The target is a DUF6630 domain-containing protein from Nocardia, possibly just one domain of it. Its site lies mainly near the C-terminus, where a helix, a short strand and the adjoining loops meet.

Target sequence: MAIGELQRAALFEIVELWSPFVDESRSDLAAVLDDDDDQGPEGVLVDSLRGYCLTYCDWKSDPPEIRSYLERLPLCPPELTWEWYDWNDQGRWDPDDLRKFLWPLADRCLTLGVAVVGVYVDGDGFTLGFIGVDKLDRLLKLAATAEAKIYVHRTGAPLP

Starting nanobody (VHH) sequence: QVQLVESGGGSVQAGGSLRLSCAASGRTDSIGQFAWFRQAPGKERENVAVIILIIDLTYYAESVKGRFTISRDNAKNTVYLQMNSLKPEDTAVYYCAAMDEIIVGGTSEEDYDYWGQGTQVTVSS

In silico complex, binder last:
């Protein structure tokens, strides 16, 4: 299914809103959209943001590896600390339920004004990134317009 | 620890209207999104409508666009499905579902954490 004009515009706005390297991400998005493959809106978005504000984790990634990937992201909150997670307790990690790691992470980030988000990928892996909670409303509306499946890992507590 | 209870189902003639309610109780302050699903006899359960609470963003299955409206009250504990211009094809058990996360485009039933027991809607010719 071809990406429509409204979807295309929304994808560029997502890149401009979210990427810390806007010019590079816009260029990558334009190139991916010009390719003659049948990528959907999620695929083109991941290809344009991966390495800038999104990291990819395969199904084998464990918390130390996920932490390593997240800490390399420019948008990782500098105030984020990790003492809330027991790195020596394998019983808290369940590779079949990422929420046991991602929900406490996301709750911690919310106290810092940052949401933990991802763009859907087909297959066994997943993506993660950070965005300021002040941009979250706009991101979600753009994702709906782009028809891009984007998820937020924890919003139960009231936002500041 | 969230319980969902649907009400408002019943029988109506084609062209009529019904309003379904979904009352949430328990630890409801963590809910990010509600949805309505339906299952007709012999069919798989399908998404009908979604509401993302923090921004009141709604979206609908194509088969119900323009006829159904999902909404919520200001207290965030009750979600509604207003169903207008009902057709016999809308006959199904309607389920309320909720989840703690937000997933834009989240229409798969496996994404939802909490489910009601369903309410029957029957539309006669």
């Amino acid at each position: 299914m071809a990406i429509g004009e409204l979807q295309r515009a929304a994808l560029f706005e997502i890149v401009e809103l979210w990427s810390p390297f806007v010019d590079e991400s816009r260029s990558d998005l334009a190139a991916v959209l010009d390719d003659d493959d049948d990528q959907g809106p999620e695929g083109v978005l991941v290809d344009s943001l991966r390495g800038y504000c999104l990291t990819y984790c395969d199904w084998k990634s464990d918390p130390p590896e996920i932490r390593s990937y997240l800490e390399r992201l420019p948008l990782c909150p500098p105030e984020l600390t990790w003492e809330w997670y027991d790195w020596n307790d394998q019983g808290r990690w369940d590779p079949d339920d990422l929420r046991k790691f991602l929900w406490p992470l996301a709750d911690r980030c919310l106290t810092l004004g940052v949401a933990v988000v991802g763009v859907y990928v087909d297959g066994d892996g997943f993506t993660l990134g950070f965005i300021g909670v002040d941009k979250l409303d706009r991101l979600l509306k753009l994702a709906a317009t782009a028809e891009a499946k984007i998820y937020v890992h924890r919003t139960g507590a009231p936002l500041p | 620890q969230v319980q969902l209870v649907e009400s408002g189902g019943g029988s109506v003639q084609a062209g009529g209207s019904l309003r379904l309610s979904c009352a949430a109780s328990g630890r409801t302050d963590s809910i990010g999104q509600f949805a309505w699903f339906r299952q007709a006899p012999g069919k798989e359960r399908e998404n009908v409508a979604v509401i993302i609470l923090i921004i009141d963003l709604t979206y609908y299955a194509e088969s119900v666009k323009g006829r159904f409206t999902i909404s919520r009250d200001n207290a965030k504990n009750t979600v509604y499905l207003q169903m207008n211009s009902l057709k016999p094809e809308d006959t199904a058990v309607y389920y309320c579902a909720a989840m703690d996360e937000i997933i834009v485009g989240g229409t798969s039933e496996e994404d939802y954490d909490y489910w009601g027991q369903g309410t029957q809607v029957t539309v006669s010719s």

Numbering is sequential along each chain, not an antibody scheme. All structures and binding effects here were predicted by computer, not measured.

At the start, the binder's CDR3 ran along the target's strand, with I102 and V104 making backbone hydrogen bonds to target V152 and I150. Binder E101 and D111 formed salt bridges with target R99 and K149, while I55 in CDR2 rested on the helix at target D137 and L140. Each step altered the working design, the best one so far.

Step 1 looked at V104→E, and the predicted call was greatly reduced binding. Binder V104 had nestled against L140, A143 and A144 on the target helix, and the variant had no reliable docking position. A carboxylate is costly to bury, and these nonpolar side chains probably offered it no compensation.

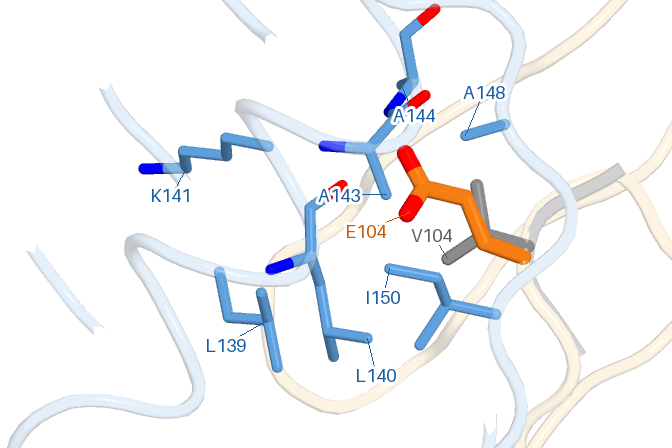
V104→E overlaid on the earlier pose near target L140, A143 and A144, with the old side chain gray, the new one orange and the target blue. These views use one predicted model apiece and draw its polar contacts as dashes; the text goes by what most predictions agree on, which may be fewer bonds.

In step 2, the predicted affinity class for I103→L was improved. Both side chains lay against K149 and Y151 on the target strand, where a lysine's hydrocarbon stem and an aromatic ring suit a nonpolar partner. The unchanged contacts did not explain the gain. L103 entered the working design.

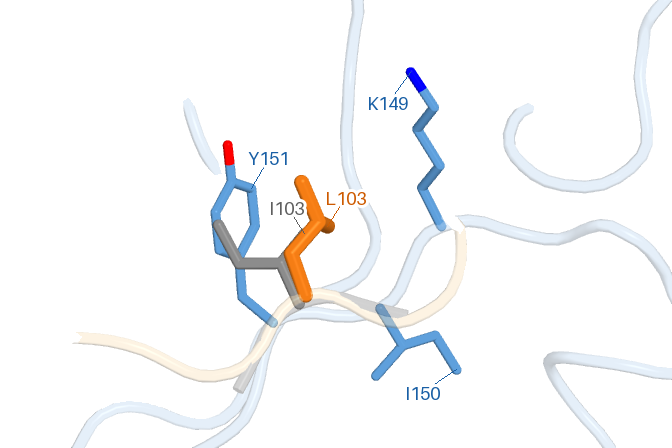
I103→L beside target K149, I150 and Y151.

Step 3 combined Y59→G, L103→M, V104→L and G105→A, which probably left the binder holding the target far less tightly. No dependable complex emerged. Binder Y59 had made no steady contact and G105 had only grazed target K149. Leucine may have been too large for V104's place against the helix, but no change was isolated.

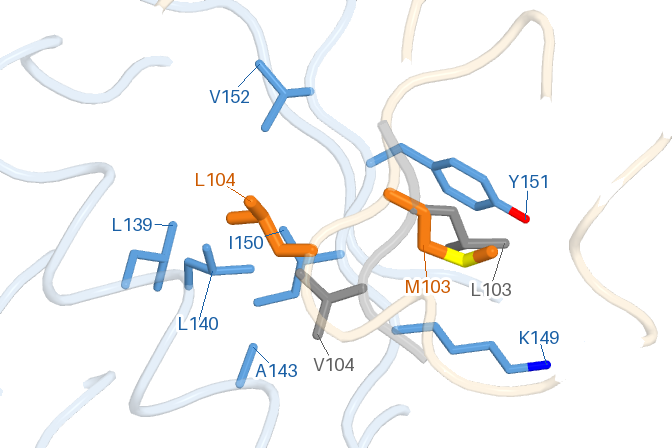
V104→L and L103→M near target L140, A143, K149 and Y151.

Step 4 tried L57→W, I102→L, L103→R and D113→E, and binding was predicted to fall steeply. The variant could not be placed with confidence. Binder I102 had covered target L140 and V152, D113 had paired with target R99, and L57 had skimmed the helix. Arginine next to target K149 could have caused repulsion, though the other changes may also have mattered.

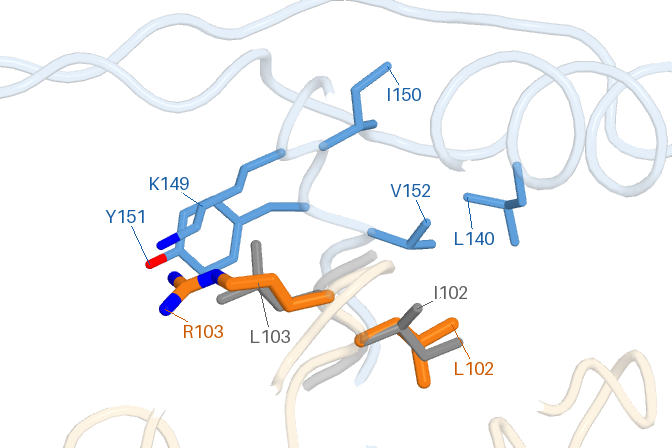
I102→L and L103→R overlaid on the earlier pose near target L140, K149, Y151 and V152.

For step 5, D29→S, F34→V, I55→V and D100→E, predicted affinity was essentially unaltered. The longer binder E100 stayed on target W103 and reached a salt bridge with R154. Binder V55 kept the same helix contacts and L57 picked up target A144, while positions 29 and 34 made little or no contact. The new contacts brought no net benefit, and the set was not kept.

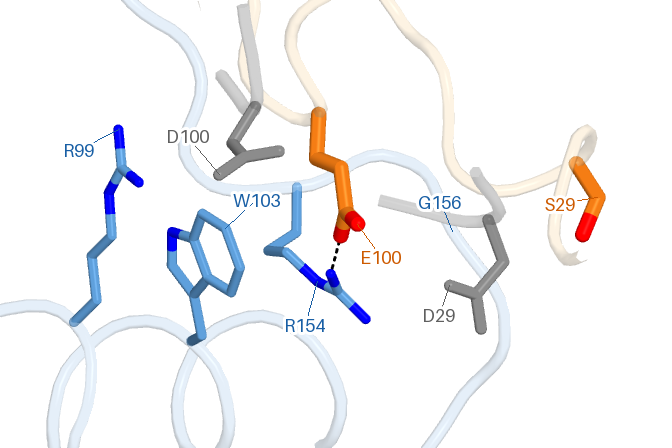
D100→E and D29→S near target W103, R154 and G156.

Step 6, with G32→E, D100→E, L103→V and G105→N, probably made binding tighter. In CDR1, E32 now lay against target R154 and T155 and hydrogen-bonded to T155, where glycine had made no steady contact. Binder N105 used its amide to bond with the backbone of target A143 and A148. Binder E100 again paired with target R154, and V103 stayed on target K149 and Y151. Elsewhere, binder I54 gained target T155, and D111 recovered its salt bridge to target K149. The added polar contacts plausibly helped, and all four changes were carried forward.

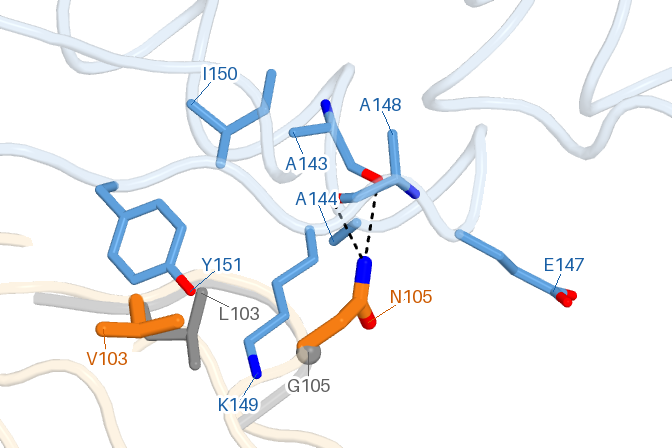
L103→V and G105→N beside target A143, A148, K149 and Y151.

Step 7 examined G106→P, and the predicted call was much weaker binding. Proline gained a contact with target K149, but neighboring binder N105 lost its hydrogen bonds to target A143 and A148 and its contact with E147. Replacing flexible glycine with a rigid ring likely bent this part of CDR3 unfavorably.

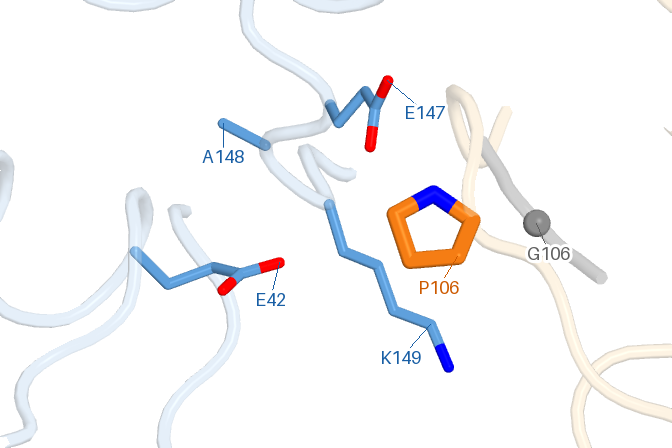
G106→P near target E147, A148 and K149, with the old binder overlaid on the new pose.

In step 8, the predicted affinity class for D29→Y, I54→L, L57→V and E100→D was severely compromised. Binder I54 had sat against target L140 and T155, whereas L54 only brushed L136 and L140. Binder V57 lost target L140, the shorter D100 no longer reached target R154, and E101 lost its packing against target H153. These losses apparently outweighed binder Y29's new contact with target A157.

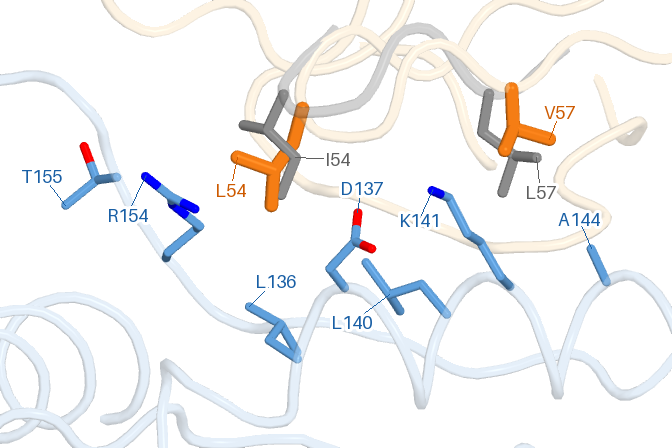
I54→L and L57→V near target L136, L140, K141 and T155.

Step 9, E32→Q, probably left the binder holding the target about as tightly. Glutamine traded the hydrogen bonds with target T155 for bonds to R154 and the A157 backbone, and binder I54 also left T155. A negative charge at position 32 therefore seemed unnecessary. The working design kept E32.

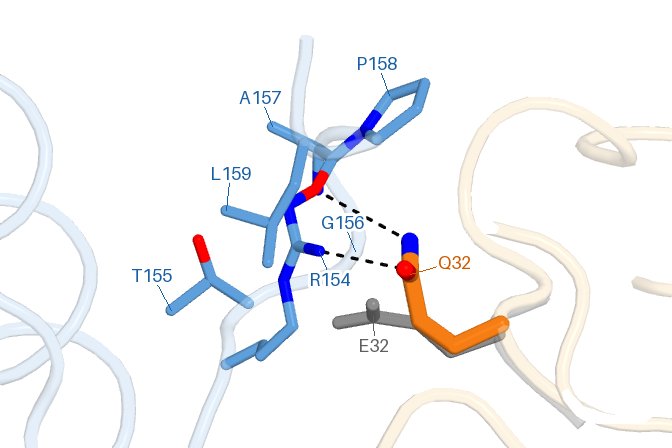
E32→Q beside target R154, T155 and A157.

Step 10 tested S30→Q, I55→R, N105→G and G106→R, with binding predicted to drop sharply. Binder R55 and R106 formed salt bridges with target D137 and E42, while Q30 stayed marginal. However, position 55 gave up target L140 and K141, and G105 lacked asparagine's hydrogen bonds. Binder I54 also left target L140, and V104 left A144. The exposed charge pairs seemingly could not repay the lost packing along the helix.

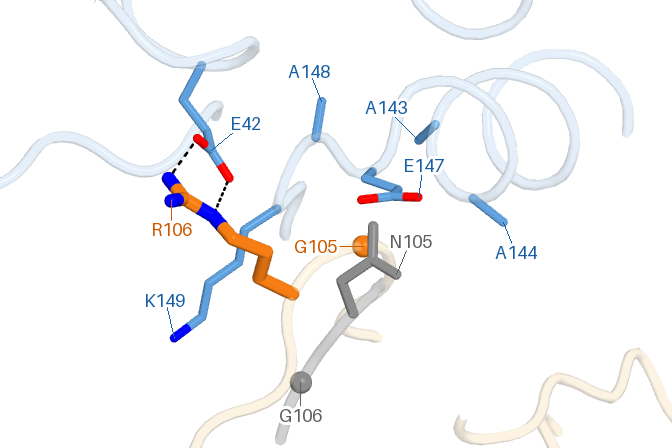
N105→G and G106→R near target E42, A143, A148 and K149.

For step 11, L57→Y, I102→N, V103→D and V104→M, predicted affinity was heavily compromised. No trustworthy pose was found. Two of the nonpolar CDR3 residues along the target strand had become polar, and the third had grown longer. That likely disrupted the core, although the bulkier Y57, at a position facing target L140 and K141, could have contributed.

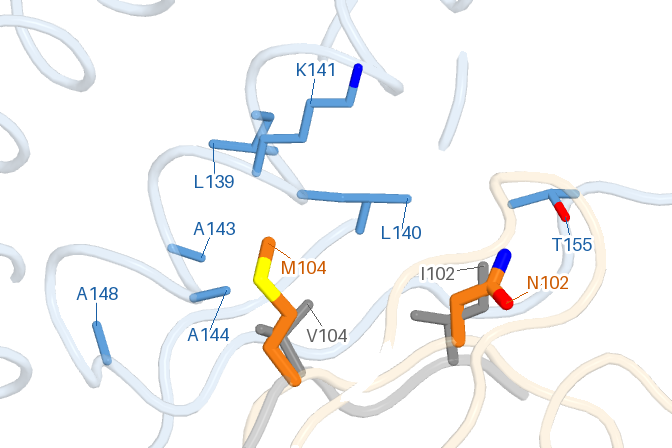
V104→M and I102→N overlaid on the earlier pose near target L140, A143 and A144.

Step 12 made R27→P, E32→I, S108→Q and D111→T, which probably loosened binding greatly. The variant did not dock convincingly. Isoleucine could not reproduce binder E32's side-chain hydrogen bonds to target T155, and threonine could not replace D111's salt bridge with target K149. Binder R27 and S108 had hardly engaged the target, though proline might have reshaped CDR1. The cause remained unresolved.

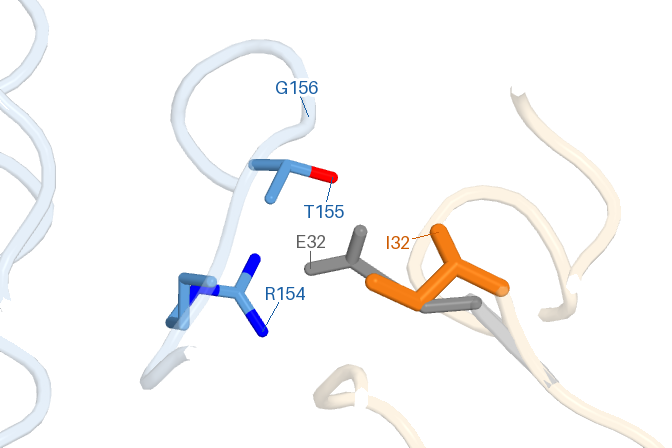
E32→I overlaid on the earlier pose near target R154, T155 and G156.

Step 13 looked at E32→G, V103→I, N105→L and S108→E, and the predicted call was reduced binding. Binder G32 made no steady contact, and L105 touched target E147 without asparagine's hydrogen bonds. Binder I103 kept its partners and E108 stayed peripheral. The contacts of binder I54, L57 and D111 with target T155, L140 and K149, respectively, also went. Losing these interactions with nothing in exchange plausibly explained the decline.

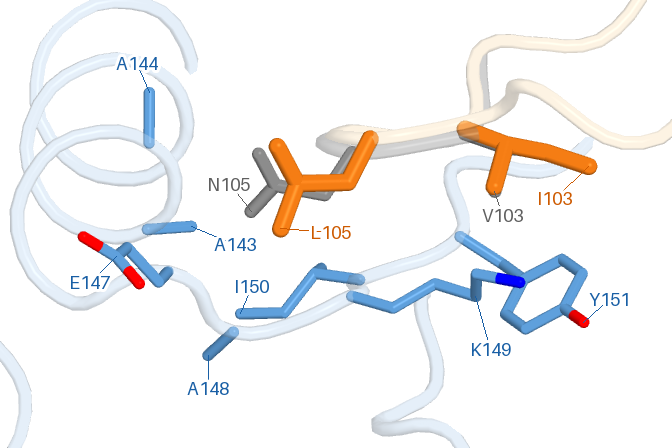
N105→L and V103→I beside target E147, A148, K149 and Y151.

In step 14, the predicted affinity class for R27→V, E32→D, L57→I and E101→I was badly compromised. No credible binding arrangement remained. Binder E101 had paired with target R99 and hydrogen-bonded to W103 and H153, none of which an isoleucine side chain can do. This was the likeliest cause, though the shorter D32 and the other changes were not tested separately.

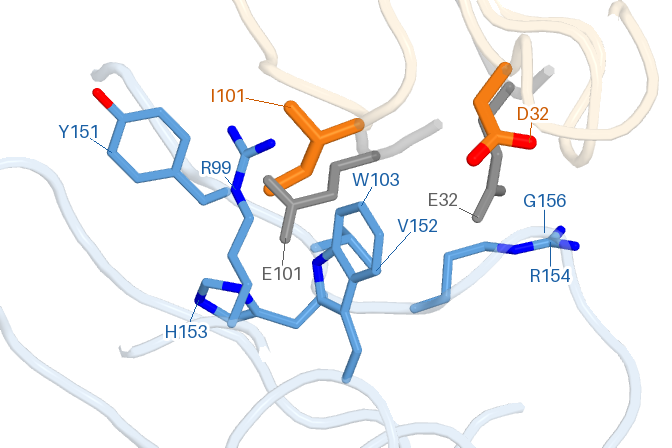
E101→I and E32→D near target R99, W103, H153 and R154.

Step 15, with I54→Y, E100→Y, N105→G and D111→E, probably left the binder holding the target far more tightly. Where binder I54 had touched target L140 and T155, tyrosine spread over L136, D137, L140 and L159, its broad ring suiting this leucine-rich surface. Binder Y100 gave up target W103 and the salt bridge, but lay on T155 and bonded to R154 through its own backbone. Binder S30 gained hydrogen bonds with target R154 and G156, and E111 preserved the salt bridge with K149. The gain came even though binder E32 left target T155 and position 105 lost its hydrogen bonds. The tyrosines were plausible contributors, but no change could be credited alone. All four were kept.

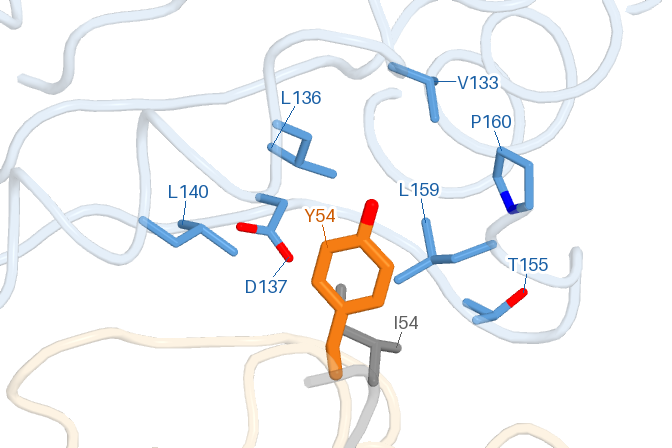
I54→Y beside target L136, D137, L140 and L159.

That variant was the best overall, predicted to bind far better than the start and with a confidently modelled interface. Its net changes were G32→E, I54→Y, D100→Y, I103→V and D111→E.

Final sequence: QVQLVESGGGSVQAGGSLRLSCAASGRTDSIEQFAWFRQAPGKERENVAVIILYIDLTYYAESVKGRFTISRDNAKNTVYLQMNSLKPEDTAVYYCAAMYEIVVGGTSEEEYDYWGQGTQVTVSS

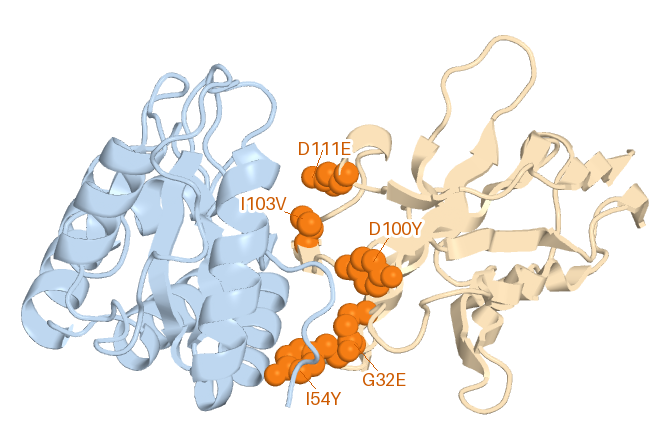
The final complex, with the target pale blue, the binder pale orange and side chains that differ from the start shown as orange spheres.

The predictions favored a nonpolar CDR3 segment paired backbone to backbone with the target strand: binder I102 on target L140 and V152, valine or leucine at 103 on K149 and Y151, and a compact V104 against L140, A143 and A144. In CDR2, they favored aromatic Y54 over the target's leucines, with an aliphatic residue at 55 on the helix. Around this core, the best design placed binder E101 at target W103 and H153, acidic residues at 111 and 113 opposite target K149 and R99, and binder S30 and Y100 along the R154–G156 loop. The polar contacts of binder positions 32 and 105 appeared replaceable.

The clearest things to avoid, by these predictions, were glutamate at binder position 104 and proline at 106. Combined changes also argued, less directly, against larger side chains at 104, polar or charged ones at 102 and 103, removing E101, and trading packing on target L140 for surface salt bridges.